Mutating a nanobody against a DUF1798 family protein

The target was a DUF1798 family protein from Piscibacillus halophilus: MRLTEEIKNRDLEEMHHRYFYERKFDRKNYDDFNLMKQEATPVFEKIEKWEEEANTHVHKLPIFPNQIKNTKDNIEIMILHSYFNDVRKKRFVELYQSVQYNLNLILDQ

The starting binder was this nanobody, numbered sequentially along its chain: QVQLQESGGGLVEAGGSLRLSCLGSGLLDRILAMGWFRQAPGKEREFVASISSIDGRINYADSVKGRFTISRDNAKNTVYLQMSSLKPEDTAVYYCAGFFINTEDVWGQGTQVTVSS

Folding the sequences together gives this model.
Amino acid sequence: MRLTEEIKNRDLEEMHHRYFYERKFDRKNYDDFNLMKQEATPVFEKIEKWEEEANTHVHKLPIFPNQIKNTKDNIEIMILHSYFNDVRKKRFVELYQSVQYNLNLILDQ
Amino acid sequence: QVQLQESGGGLVEAGGSLRLSCLGSGLLDRILAMGWFRQAPGKEREFVASISSIDGRINYADSVKGRFTISRDNAKNTVYLQMSSLKPEDTAVYYCAGFFINTEDVWGQGTQVTVSS
Repeated sequence: MRLTEEIKNRDLEEMHHRYFYERKFDRKNYDDFNLMKQEATPVFEKIEKWEEEANTHVHKLPIFPNQIKNTKDNIEIMILHSYFNDVRKKRFVELYQSVQYNLNLILDQ
Repeated sequence: QVQLQESGGGLVEAGGSLRLSCLGSGLLDRILAMGWFRQAPGKEREFVASISSIDGRINYADSVKGRFTISRDNAKNTVYLQMSSLKPEDTAVYYCAGFFINTEDVWGQGTQVTVSS
């Protein structure tokens, strides 16, 4: 799945970089929230399309449908945490690793 | 076709309490967050409180922290603002807002809260 490669190799790495190296957005600041929304909308849309495609082919994949949903949910959480940096590093890394693991299961087909 | 409707505003004495409600219709799968803003006459609209639909995070403006509580009832598509220890400076029109992926933000029409001294 091309979207799986894009999410793993581009979007996750951008989230990781943003969390560790870029300025922290403020959830209480309307301008920051709108900027996050503008920048992240293409990624939210890509994740939605990825979930639809993964579910359509789930019978051919080495993962269960609930892993697809959990991966989508964790990616969406990571998008927010990458901008707002309001979660501890250990938790962010755990999410990153969990998502990578599930995407690698799909890609190793 | 998403609409937000506030209710629960009114006149209250200082130190009193009110609960505002924001009923959403139409929408909801793509919502990122809901929140409350307020605008006093002659002032800019300011943030009051928000709750994220994605990760459940709640935020308050410093001026209301400890006095106001935001909550959500997903079964009723409703967000609440419980206001306590109200002050005259809390007098404003309170707006509910919904922030959505891919679409313009949605704002309610507002509900007046007036706190008498």

Every structure and every effect on binding described here was computed rather than measured.

The first mutant combined F99L and D105I, and due to these mutations the predicted interaction was severely undermined. In the binder's CDR3 loop, Phe99 had rested against the target's Tyr30 and Phe33, while Asp105 had made a hydrogen bond to Tyr30 and a salt bridge to Lys37. The mutant could not be placed reliably on the target. Losing the aromatic ring, the carboxylate or both may have been responsible, and the starting sequence remained the working design.

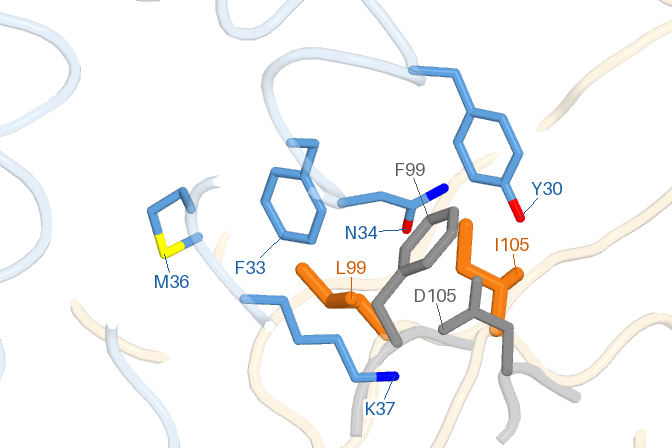
D105I and F99L are laid onto the earlier pose, with old side chains in gray, new ones in orange and target residues, including Tyr30, Phe33 and Lys37, in blue. Each close-up shows one of several predicted models, with close polar atoms joined by dashes; the text counts only contacts that most of the models share.

Binding was next assessed for N59D, N102E, E104Q and D105E, and this mutant was predicted to bind far less strongly than the working design. Binder Asn59 had lain against the target's Arg27 and Lys28, Asn102 had hydrogen-bonded to target Glu45, and Glu104 had no stable partner. No dependable complex emerged. A glutamate at 102 might have repelled Glu45, and a longer acid at 105 might have fitted poorly, but the effects could not be separated.

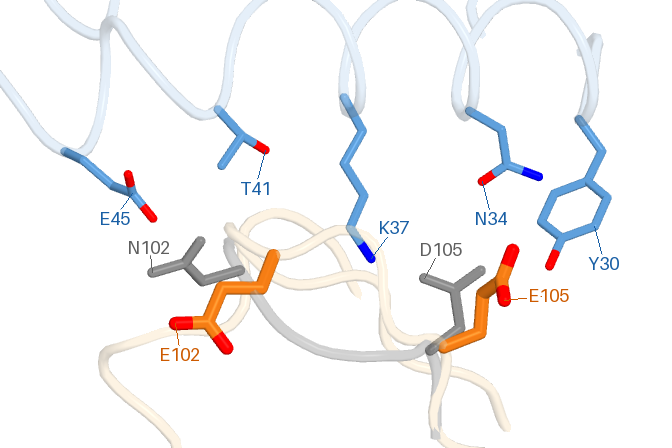
D105E and N102E are overlaid on the earlier pose near target Tyr30, Lys37 and Glu45.

For the mutant with R57V and N59Y, both in CDR2, predicted binding deteriorated sharply. Binder Arg57 had touched the target's Arg27 and Asp86 and hydrogen-bonded to the Asp86 backbone, whereas valine kept only the Arg27 contact. Tyr59 preserved the contacts with target Arg27 and Lys28 and added its own hydrogen bond to Asp86. Nearby, binder Asp55 lost touch with target Ile77. The new bond and some extra packing elsewhere apparently did not compensate.

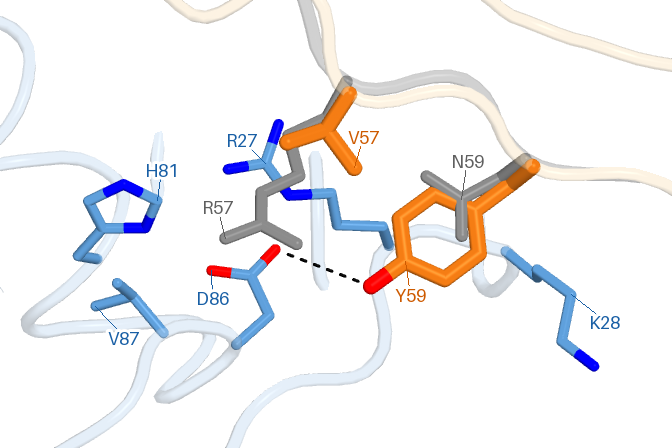
R57V and N59Y are shown with target Arg27, Lys28 and Asp86.

R57K and E104P were evaluated together, and the computed call was favorable. Lys57 still lay against target Arg27 and bonded to the Asp86 backbone, but without the close approach of positive charges seen with arginine. Pro104 only grazed target Lys37, and the binder's framework Phe37 lost contact with target Tyr30. Reduced repulsion was a plausible explanation, although proline could also have stiffened CDR3. Both mutations entered the working design.

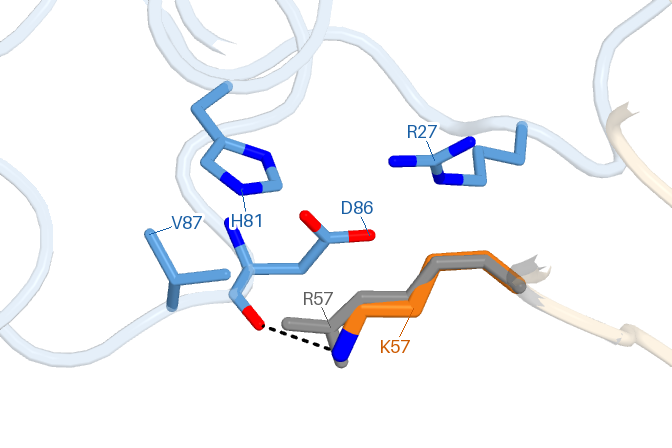
R57K is shown with target Arg27, His81, Asp86 and Val87.

The binder with L32D, F99L, F100N and I101T was expected to bind far less avidly than the working design. Its Leu32, Phe99 and Ile101 had together covered the target's aromatic Tyr30, Phe33 and Phe44, while Phe100 had bonded to target Lys37 through its backbone. The mutant had no convincing bound arrangement. Charged or polar side chains probably suited this greasy patch poorly, since burying them means giving up their bonds to water.

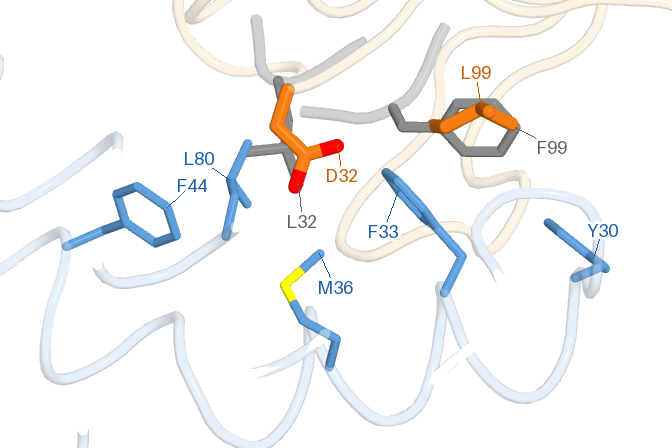
L32D and F99L are placed on the earlier pose beside target Tyr30, Phe33 and Phe44.

In terms of predicted binding, K57Y with D105T was a long step backward, and the binder's position became uncertain. Tyrosine replaced the flexible amine that had reached the backbone of target Asp86, and threonine could not supply the charge that had paired with target Lys37. Either loss could have mattered.

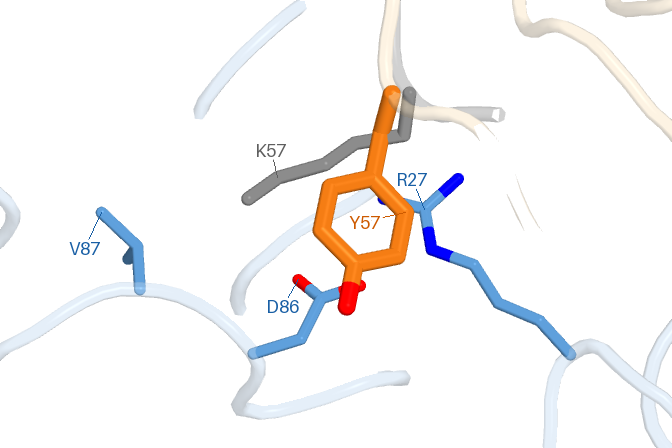
K57Y is shown with target Arg27, Asp86 and Val87.

Due to L28F, D29K, S53A and T103E, the modelled interaction was reinforced. Binder positions 28, 29 and 53 had no lasting contact with the target before or after, and Glu103 kept the backbone hydrogen bond that threonine had made to target Lys37. Elsewhere, binder Leu32 gained packing against Lys37, and Arg30 in CDR1 gained a salt bridge to target Glu76 while approaching the like-charged Lys72. The mutated residues' own contacts did not explain the gain, which may have been indirect. All four mutations were carried forward.

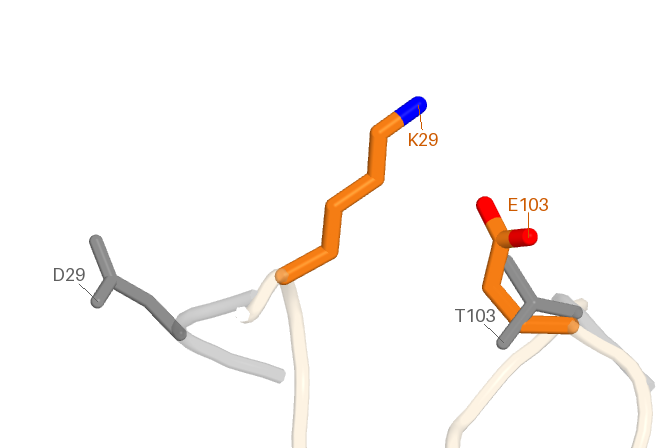
T103E and D29K are shown, with no target residue near enough to draw.

When D105L was assessed alone, the mutant was predicted to bind much less strongly than the working design, and no trustworthy complex was found. Leucine has roughly the branched shape of aspartate, but can neither hydrogen-bond to target Tyr30 nor pair with Lys37. This single mutation suggested that the polar chemistry of Asp105 mattered in its own right.

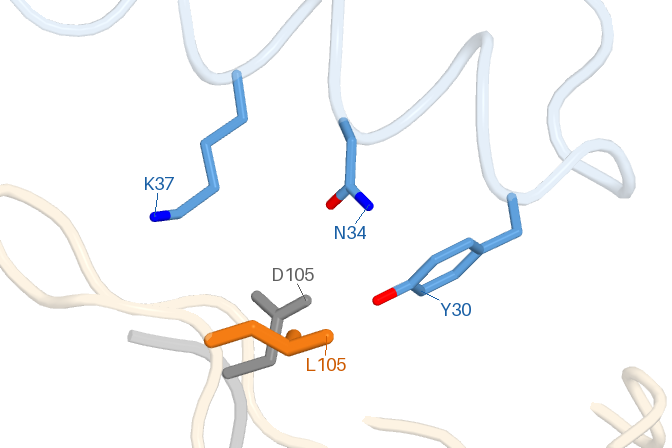
D105L is shown with target Tyr30, Asn34 and Lys37.

For the D55N mutant, computed binding fell steeply. Binder Asp55 had formed a salt bridge with target Arg27 while sitting against Ile77, Leu80 and His81. Asparagine is almost the same size but neutral, and with it the binder found no clear position. That pointed to the negative charge as the important feature.

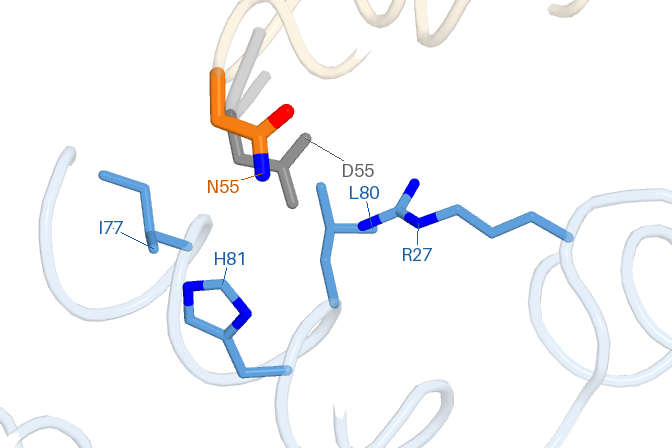
D55N is shown with target Arg27, Ile77, Leu80 and His81.

R30N and D55Y were evaluated as a pair, and the prediction was strongly unfavorable. Binder Arg30 had formed salt bridges with target Glu48 and Glu76, so both mutations removed a charge that complemented the target. The resulting geometry was too uncertain to interpret. Given the D55N result, losing Asp55 could have been enough, which left the cost of R30N unknown.

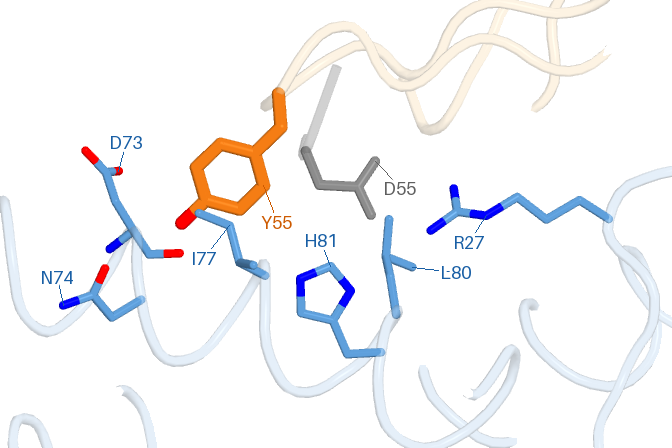
D55Y is overlaid on the earlier pose near target Arg27, Ile77, Leu80 and His81.

The binder carrying I54L and D105N was expected to bind much less avidly than the working design. Its Ile54 had nestled against target Glu76, Ile77 and Leu80, whereas leucine touched Phe44 and Leu80, and the binder shifted on the target. Asn105 hydrogen-bonded to target Tyr30, Asn34 and Lys37 but had no salt bridge. Neutral hydrogen bonds may have been a poor substitute for the charge pair, though the altered packing at 54 could also have contributed.

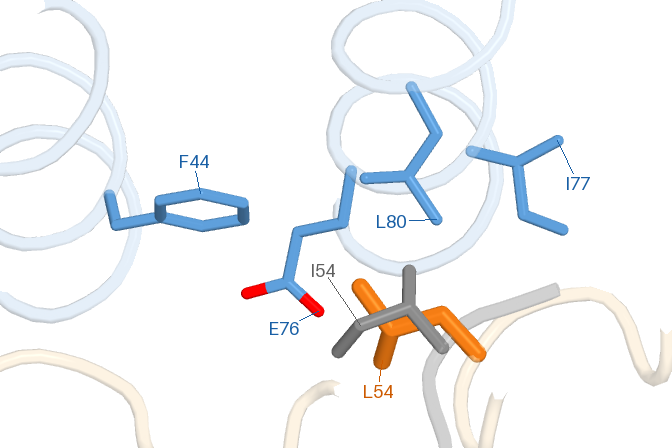
I54L is shown with target Phe44, Glu76, Ile77 and Leu80.

In modelled binding, I54F with F99Y was a major step backward, with no well-defined complex. A phenyl ring may have been too bulky for the place Ile54 occupied against the target helix, and tyrosine added a hydroxyl beside target Tyr30 and Phe33. This mutant could not distinguish the two effects.

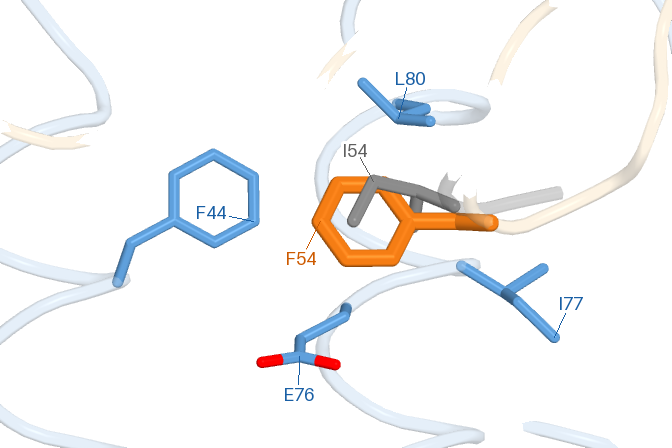
I54F is shown with target Phe44, Glu76, Ile77 and Leu80.

Due to R30F, I54V, K57D and N59E, the predicted interaction was greatly weakened. The binder could not be positioned with confidence, but its earlier contacts suggested several causes. Phenylalanine could not form salt bridges with target Glu48 and Glu76, valine offered less surface for packing, and the acid at 57 would have sat near target Asp86. Glu59 might have complemented target Arg27 and Lys28, but no benefit showed in this combination.

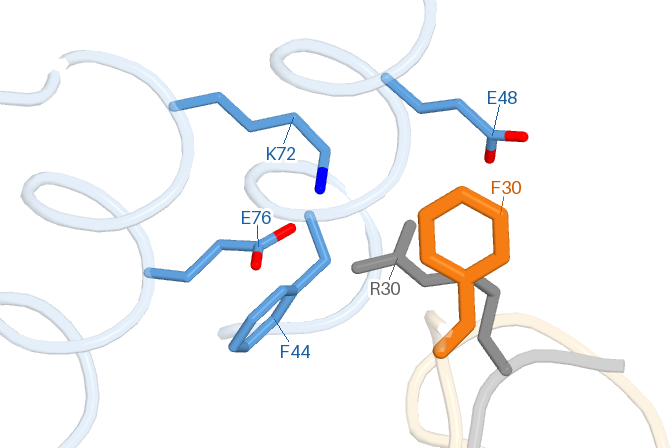
R30F is shown with target Phe44, Glu48, Lys72 and Glu76.

Binding was assessed for L32I with F99Y, and the mutant was predicted to bind less strongly than the working design. Ile32 kept leucine's contacts with target Phe33 and Lys37 but no longer reached Phe44, while Tyr99 packed against target Tyr30 and Phe33 as phenylalanine had. Binder Ile54 picked up a contact with Phe44, and Asp55 lost its contact with target His81. The changed branching at 32 or the hydroxyl at 99 may have spoiled the fit.

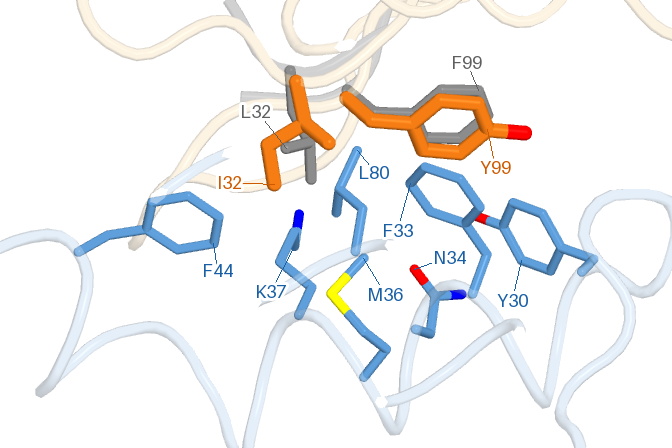
L32I and F99Y are shown with target Tyr30, Phe33, Lys37 and Phe44.

N102G was evaluated alone, and the computed call was favorable. Binder Asn102 had lain against target Thr41 and Glu45 and hydrogen-bonded to the latter, whereas glycine only brushed them. Binder Arg30 now formed a salt bridge with Glu45, leaving both target Glu76 and the like-charged Lys72. Removing the side chain seemed to free Glu45 for a charged partner, though glycine might also have relaxed the loop. N102G joined the working design.

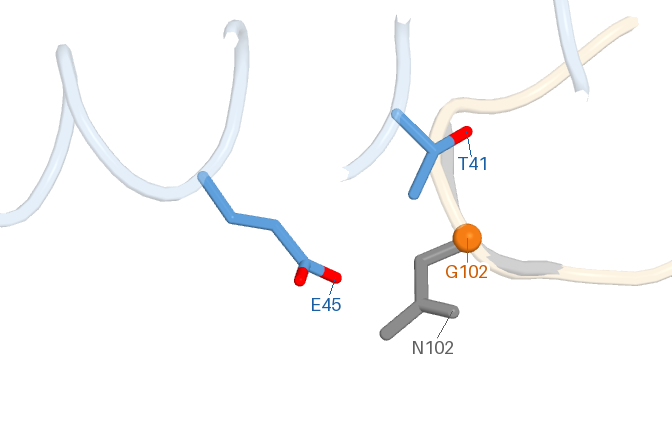
N102G is shown with target Thr41 and Glu45.

The binder with D55W and N59W was expected to bind far less avidly than the working design, and no reliable placement emerged. Tryptophan at 55 removed the acid that had paired with target Arg27, and the two large rings may also have crowded the surface around Arg27, Lys28 and Ile77.

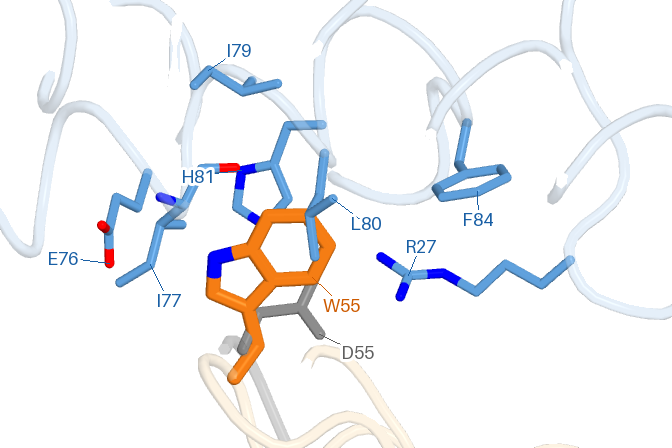
D55W is laid onto the earlier pose near target Arg27, Ile77, Leu80 and His81.

The best design overall carried L28F, D29K, S53A, R57K, N102G, T103E and E104P. It was predicted to bind far better than the starting nanobody, with a confidently modelled interface.

Its sequence was: QVQLQESGGGLVEAGGSLRLSCLGSGLFKRILAMGWFRQAPGKEREFVASISAIDGKINYADSVKGRFTISRDNAKNTVYLQMSSLKPEDTAVYYCAGFFIGEPDVWGQGTQVTVSS

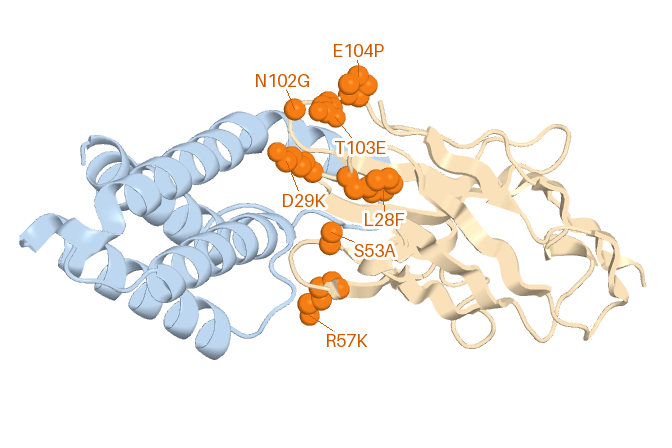
The whole final complex is shown with the target in pale blue, the binder in pale orange and the side chains that differ from the start as orange spheres.

The predictions favored, most clearly, an aspartate at binder position 55 facing target Arg27 and another at 105 facing target Tyr30 and Lys37. A single mutation at either was very costly, and every combination that replaced one also fared badly. They also favored keeping the binder's hydrophobic core of contacts: Leu32, Phe99 and Ile101 over the target's Tyr30, Phe33 and Phe44, and Ile54 against target Glu76, Ile77 and Leu80. Those positions were changed only in combinations, so their individual needs were less certain. In the framework, Phe47 and Asp62 met target Lys28 and Trp107 met Tyr30, but none was tested.

Around that core, the favored binder had Arg30 paired with target Glu45 and Glu48, a glycine at 102 leaving Glu45 accessible, a lysine at 57 reaching the backbone of target Asp86, and a compact asparagine at 59 against target Arg27 and Lys28. The predictions argued against neutralizing either aspartate and, more tentatively, against polar side chains over the aromatic patch or bulky rings at the contacting positions of CDR2.